A nanobody against a YabP/YqfC family sporulation protein from Brevibacillus

The target is a YabP/YqfC family sporulation protein from Brevibacillus, and the sequence used here may be only one domain of it. The binder is a nanobody, a single antibody domain that usually meets its target through three variable loops, CDR1, CDR2 and CDR3. The structures and changes in binding described here are computed by a model; none has been measured. Residues are numbered sequentially along each chain, not by an antibody numbering scheme.

Target sequence: MSNKHELIMVNRNKVQVSGVKDIVSLDDTSITLETTNGFLEVSGEKLKVTNLNLETGEVSIIGEVVEIKYLT

Starting nanobody: QVQLVESGGGLVQPGGSLRLSCAASGFTLGDLLVNWYRQVPGQGLEWVTSIYKDEPLDYADSVKGRFTVSRDNPKSTVSLQMNSLKPEDTGVYYCMALKIGSRGVQHWGQGTQVTVSS

Modelled complex:
């Protein structure tokens, strides 16, 4: 899959991520995704994964976003 | 060893209800991310909903408010309650289970047909 990785955040309550290869961990305060461009951690409160499509590599996160960090 | 089997499909009139079941054999669904997809013949798969542990993650806009996903952990079963069915809900419904962090090992069911027609 040659999809590039994009991250779009709207109003700190929705994060749209492409190039997603796997969901590494999923919790209401921290979600970690493996992407084509490294491991991505989204931290906050009341986090949920939405619009999950690992066939296309697209995942959305909703909630109260506090921190977005690449771990690698 | 690991098997998923969908059931509960059938023919129903518009406005009716169906309850689909996705049953696991050889493992428990409690730690898995379970997804429902549907397919109109000749088209790609449409994501419908996902559930992780006992928590529904989200629903496709086209089914939100009408479909409810739930998990019965003691029976290793995930159910999809489909209410207020419309002809555009017609398709083959598949469940897929994924263990988070296991590099995309996916278990698919063989599908169950849902037909909404007068």
């Amino acid at each position: 899959m040659s999809n590039k990785h994009e991250l779009i955040m709207v109003n700190r309550n929705k994060v749209q991520v492409s190039g997603v290869k796997d969901i590494v961990s999923l919790d209401d305060t921290s979600i970690t995704l493996e992407t084509t461009n490294g491991f991505l951690e989204v931290s906050g409160e009341k986090l949920k994964v939405t619009n999950l499509n690992l066939e296309t590599g697209e995942v959305s996160i909703i909630g109260e976003v506090v921190e977005i960090k690449y771990l690698t | 060893q690991v098997q998923l089997v969908e059931s509960g499909g059938g023919l129903v009139q518009p406005g009716g209800s169906l309850r689909l079941s996705c049953a696991a054999s050889g493992f428990t669904l409690g730690d898995l991310l379970v997804n429902w997809y549907r397919q109109v013949p000749g088209q790609g798969l449409e994501w419908v909903t996902s559930i992780y542990k006992d928590e529904p993650l989200d629903y496709a806009d086209s089914v939100k408010g009408r479909f409810t996903v739930s998990r019965d952990n003691p029976k290793s079963t995930v159910s999809l309650q489909m209410n207020s069915l419309k002809p555009e809900d017609t398709g083959v419904y598949y469940c897929m289970a994924l263990k988070i962090g296991s590099r995309g090992v996916q278990h698919w069911g063989q599908g169950t047909q849902v037909t909404v027609s007068s």

How does the starting design sit on the target? The model gives no dependable answer: it proposes placements, but none it is sure of. We therefore cannot list trustworthy contacts for the starting side chains, and where a mutant is equally uncertain, any explanation must lean on general chemistry. Each mutant is compared with the parent sequence, meaning the best design so far, and replaces it only if predicted to bind better.

We begin in CDR3 with G101E. Against the parent sequence, G101E is predicted to leave a poorer binder, so G101 stays. Neither residue has a dependable placement, so the contacts do not explain the result. A plausible inference is that the loop has trouble accommodating a bulky, negatively charged side chain where glycine has none.

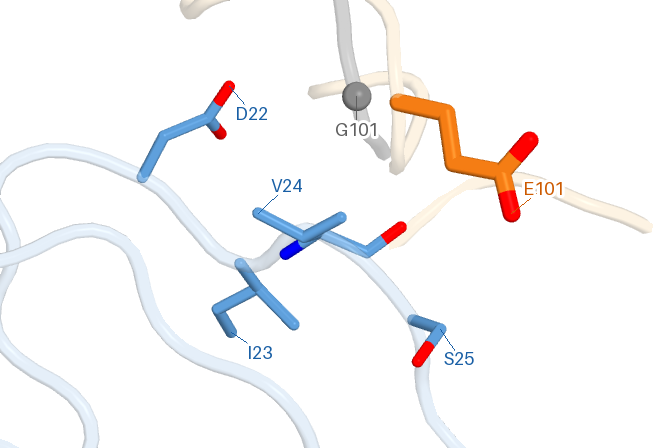
Close-up of G101E, with the old side chain gray, the new one orange and the target's D22, I23, V24 and S25 blue. The close-ups each come from a single predicted structure, whose polar contacts are dashed; the text follows the consensus of the predictions, so the two can differ.

Two positions along the same loop comes R103K. With lysine in place, predicted binding is about the same as for the parent sequence, and R103 is kept. The mutant's K103 forms a salt bridge with the target's E34, while the parent's own contact here is unresolved. The likely reason for so little change is that lysine preserves arginine's positive charge, which suits an acidic partner.

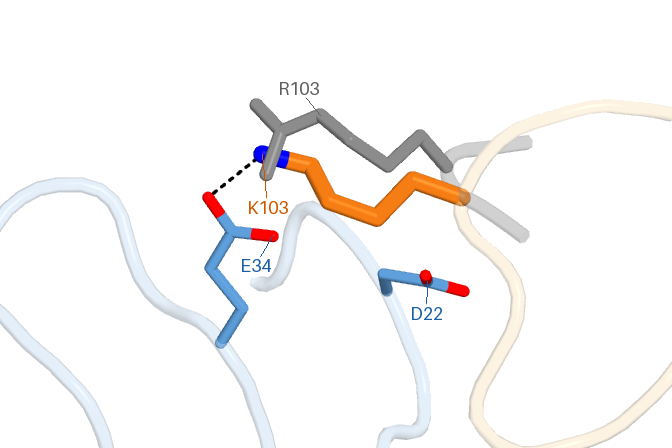
Close-up of R103K, with the target's D22 and E34 drawn.

Now consider D58L in CDR2, which is predicted to leave binding alone. The parent sequence keeps D58. The mutation trades a negative charge for a greasy side chain, but neither version is placed reliably, so the contacts cannot tell us why the exchange costs nothing.

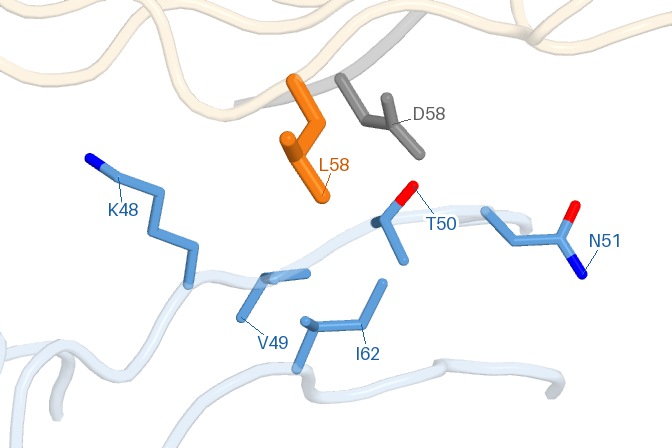
Close-up of D58L, with the target's K48, V49, T50, N51 and I62 drawn.

Back in CDR3, the next mutation is L98I. Per the model, binding moves neither up nor down relative to the parent sequence, which retains L98. No contact is resolved before or after. Leucine and isoleucine are both hydrophobic and equal in size, which probably accounts for the small effect.

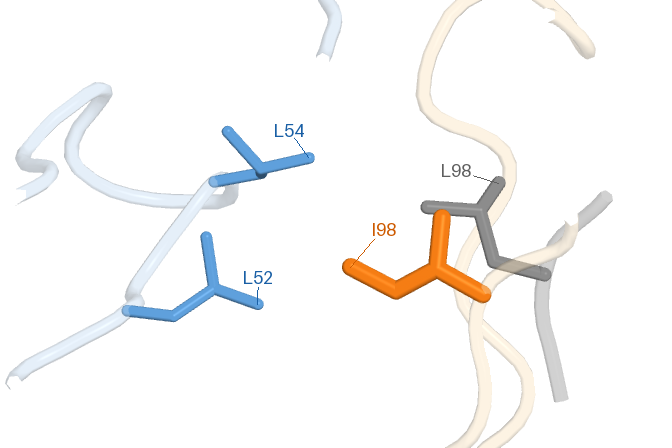
Close-up of L98I, with the target's L52 and L54 drawn.

S102N lies between two CDR3 positions we have already met. Against the parent sequence, it is predicted to leave an essentially unchanged binder, and S102 remains. The new asparagine makes only a marginal contact with the target's D22; the old serine's surroundings are uncertain. Swapping one small polar residue for another, slightly larger one probably asks little of the interface.

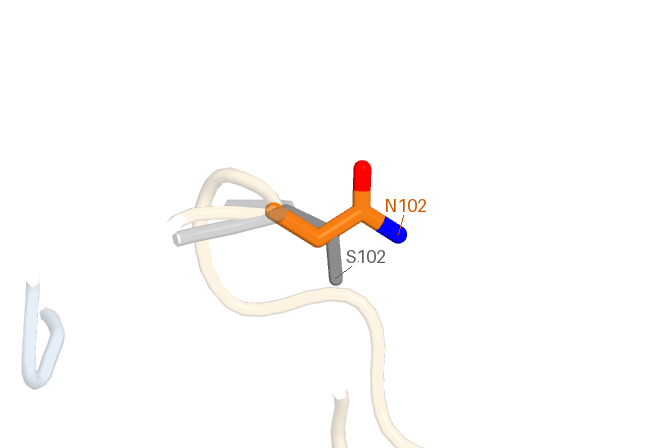
Close-up of S102N, with no target residue close enough to be drawn.

In CDR1, we turn to L33F. With phenylalanine in place, predicted binding to the target is weaker than for the parent sequence, so L33 is kept. No dependable contact is available for either residue. Both are hydrophobic, so the suspicion falls on size and shape: the aromatic ring may be too bulky for the space leucine occupies.

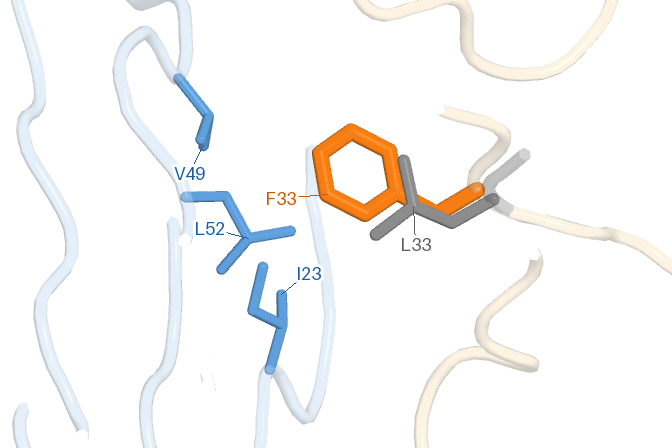
Close-up of L33F, with the target's I23, V49 and L52 drawn.

Consider a different replacement at the same position, L33R. It tends to worsen binding in the model's estimate, and L33 again stays. The contacts remain unresolved. Arginine is both longer than leucine and charged, and either property could be unwelcome in a spot that seems to suit a medium-sized hydrophobic side chain.

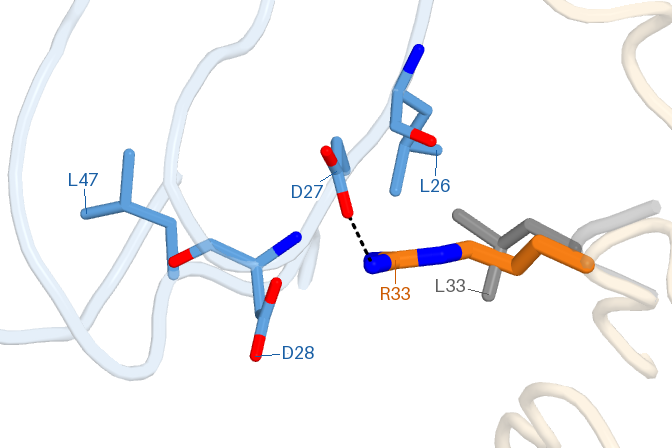
Close-up of L33R, with the old binder laid onto the new pose and the target's L26, D27, D28 and L47 drawn.

The next mutant carries two mutations, D58L in CDR2 and G104K in CDR3. Per the model, binding moves downward relative to the parent sequence, and neither mutation is carried forward. No contacts are resolved at either position. Since D58L alone was predicted to be neutral, the loss probably comes from G104K or from the pairing. G104K has not been tested by itself, so we cannot choose between them.

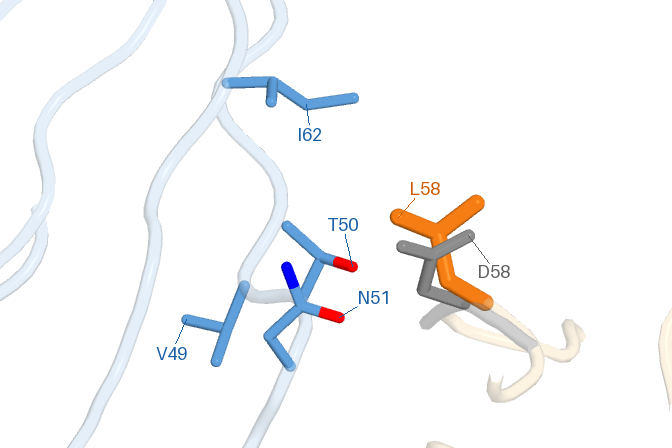
Close-up of the D58L and G104K mutant at position 58, with the target's V49, T50, N51 and I62 drawn.

L98G returns to a CDR3 position seen earlier. Against the parent sequence, it is predicted to leave a poorer binder, and L98 is retained. Neither version has a settled placement. Compare L98I, which kept the hydrophobic bulk and changed little: glycine removes the side chain altogether, and that loss is the likely problem.

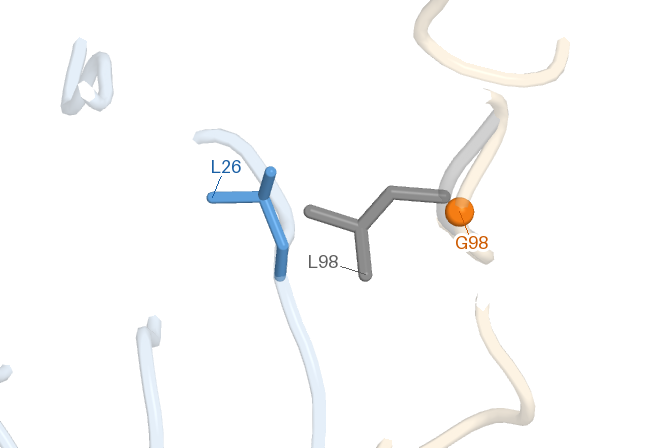
Close-up of L98G, with the old binder laid onto the new pose and the target's L26 drawn.

D58K gives us a third look at position 58. With lysine in place, predicted binding is weaker than for the parent sequence, so D58 stays. The contacts are uncertain once more, but the comparison with D58L is useful. Removing the negative charge was tolerated; reversing it was not. This suggests that a positive charge is poorly suited here.

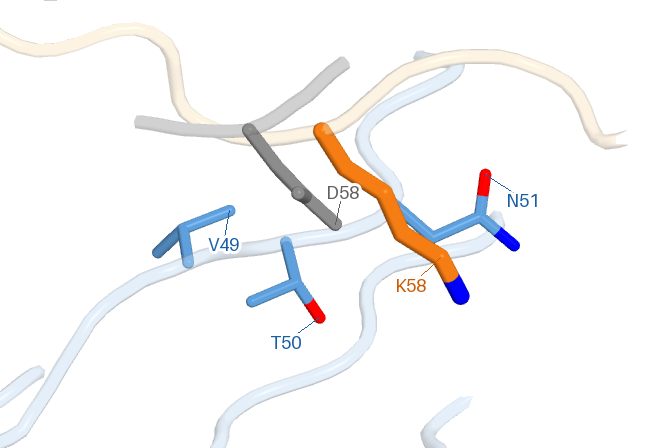
Close-up of D58K, with the target's V49, T50 and N51 drawn.

Next door in CDR2 is L57A. Consider this mutation, which tends to improve binding according to the model; A57 joins the parent sequence. The old leucine has no dependable contact, and the new alanine only grazes the target's K48. So slight a contact does not explain the gain, and we should not read it as a general preference for a small residue.

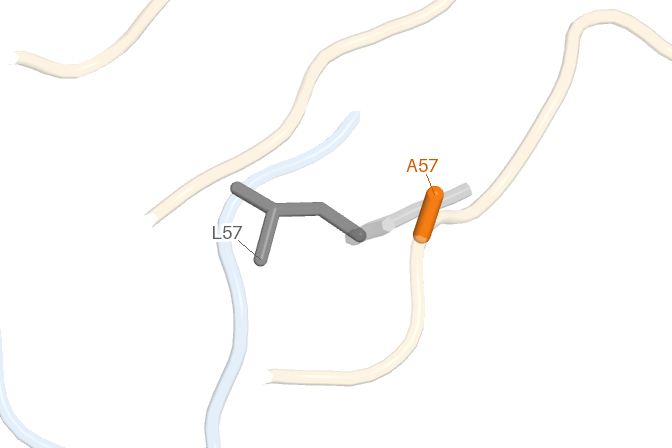
Close-up of L57A, with the old binder laid onto the new pose and no target residue close enough to be drawn.

E55L is also in CDR2. Per the model, binding moves upward relative to the parent sequence, and L55 is carried forward. The old glutamate makes only a glancing contact with the target's D28, whereas the leucine rests against both D27 and D28. Glutamate and these two aspartates are all negatively charged, so removing a likely repulsion is a reasonable explanation.

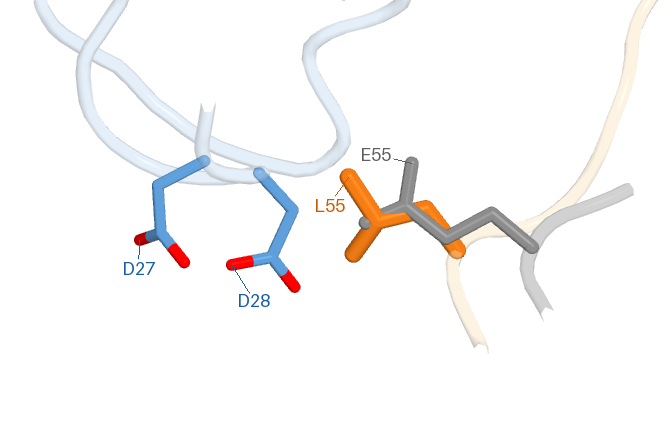
Close-up of E55L, with the target's D27 and D28 drawn.

The following mutant combines N35M in CDR1 with S50E in CDR2. Against the parent sequence, the pair is predicted to leave a far better binder, and both mutations are kept. N35 had only a slight contact with the target's L52; M35 lies snugly against V49 and L52. S50 merely brushed V49; E50 settles against K48. Elsewhere, the binder's W47 exchanges N51 for I62, D58 shifts from T50 to K48, and the backbone of P56 gains a hydrogen bond to K48. The inferred chemistry is simple: a hydrophobic side chain meets hydrophobic neighbors, and an acid meets a lysine. The two were not tested separately, so neither can claim the credit.

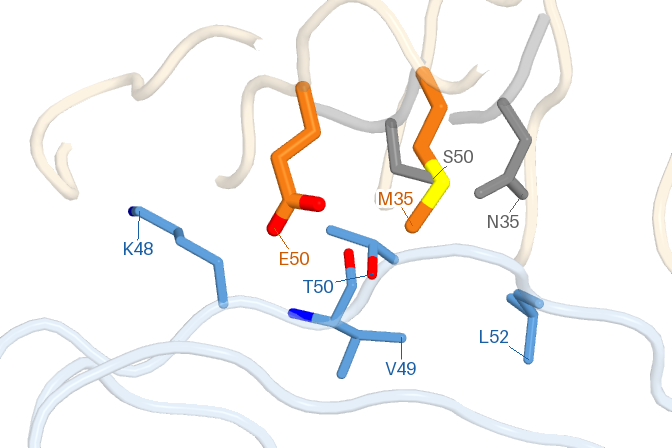
Close-up of N35M and S50E, with the target's K48, V49, T50 and L52 drawn.

Another double mutant pairs L55V in CDR2 with Q106S in CDR3. With both in place, predicted binding is far weaker than for the parent sequence, which keeps L55 and Q106. L55 rests on the target's D27, but V55 has only faint contact with D28 and K48. The Q106 side chain hydrogen-bonds to the backbone of L52 and L54 and also lies against L52; S106 keeps no steady contact. Both replacements are shorter, so lost reach is a likely cause, though we cannot divide the damage between them.

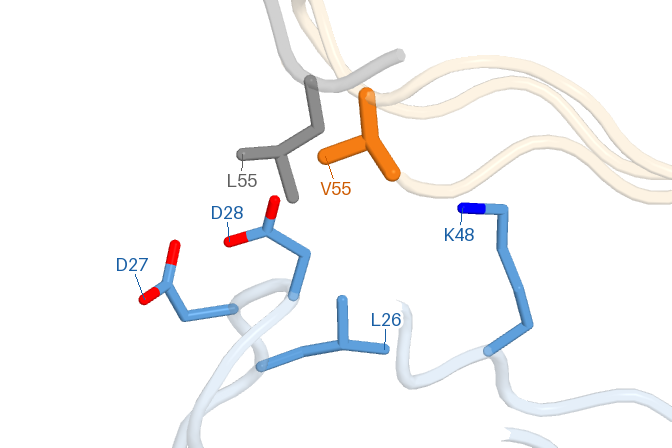
Close-up of the L55V and Q106S mutant at position 55, with the target's L26, D27, D28 and K48 drawn.

Now consider P56S in CDR2, which tends to worsen binding, and by a large margin in the prediction. P56 therefore remains. Its backbone hydrogen bond to the target's K48 gives way to a slight touch from S56. Contacts between W47 and I62, E50 and K48, and L55 and D27 also disappear. Serine lacks proline's rigid ring, so a less well-held loop may be the reason.

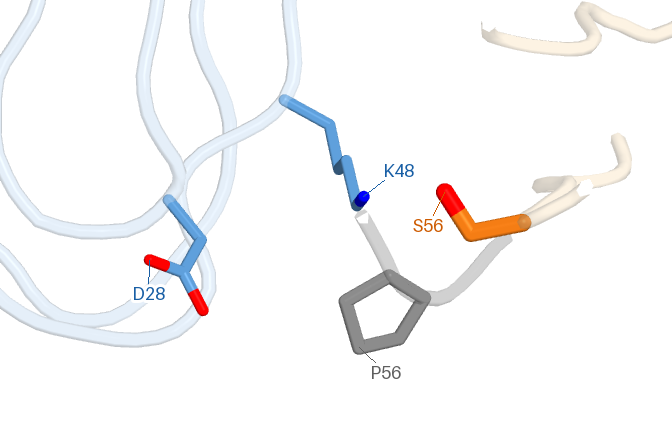
Close-up of P56S, with the target's D28 and K48 drawn.

A57L puts leucine back at a position changed earlier. Per the model, binding moves upward relative to the parent sequence, so L57 is carried forward. Both A57 and L57 only skim the target's K48. The visible gains are next door: the E50 side chain hydrogen-bonds to the backbone of V49, and P56 comes to rest on D28. Perhaps the larger side chain helps its neighbors settle, but the contacts do not prove it. Alanine was favored in an earlier background and leucine in this one, so the preference seems to depend on context.

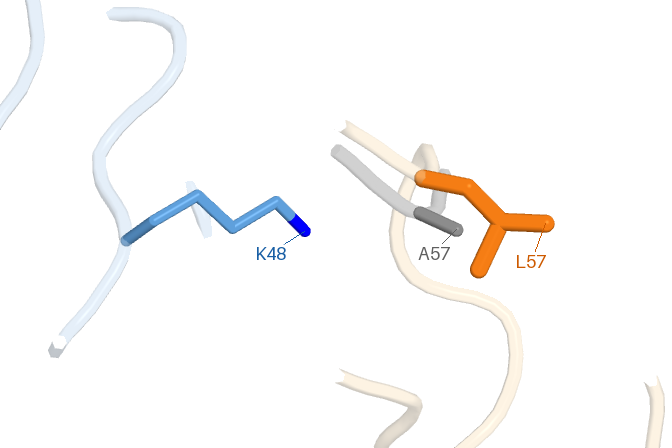
Close-up of A57L, with the target's K48 drawn.

That mutant is the best overall. It differs from the starting design by N35M, S50E and E55L, is predicted to bind far better, and now has a placement the model is confident in.

Final nanobody: QVQLVESGGGLVQPGGSLRLSCAASGFTLGDLLVMWYRQVPGQGLEWVTEIYKDLPLDYADSVKGRFTVSRDNPKSTVSLQMNSLKPEDTGVYYCMALKIGSRGVQHWGQGTQVTVSS

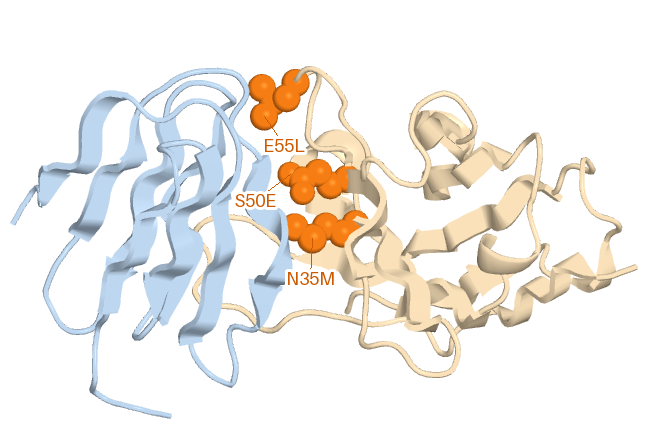
The whole final complex, with the target pale blue, the binder pale orange and the side chains that differ from the start shown as orange spheres.

What does this target want from a binder? The predictions favor covering its strand residues D22 to D27 and K48 to L52, along with E34, I62 and the nearby loop residues D28 and L54. Hydrophobic side chains carry much of the modelled interface. M35 meets V49 and L52, L33 meets L26, L98 meets L54, and I100 covers I23, S25 and L26. At position 33, the predictions favor leucine over phenylalanine or arginine; at 98, leucine or isoleucine over glycine.

Charge should complement the surface. An acid at 50 suits K48, although S50E was tested only with N35M. D58 also lies against K48 in the final model, and lysine there is best avoided; leucine looked neutral, but only in the starting background. A positive residue at 103 suits E34, and either arginine or lysine seems acceptable. At 55, near D27 and D28, leucine is favored over glutamate, and valine is doubtful because it was tried only alongside Q106S.

Polar contacts with the target's backbone matter too. In the final model, the side chains of Y37 and Q106 both hydrogen-bond there, so keeping Q106 is sensible, with the same doubt about that double mutant. P56 is worth protecting, as is G101, whose backbone pairs with that of I23. Adding lysine at 104 is a risk, though not an isolated one. Position 57 offers no fixed rule, and is best revisited whenever its neighbors change.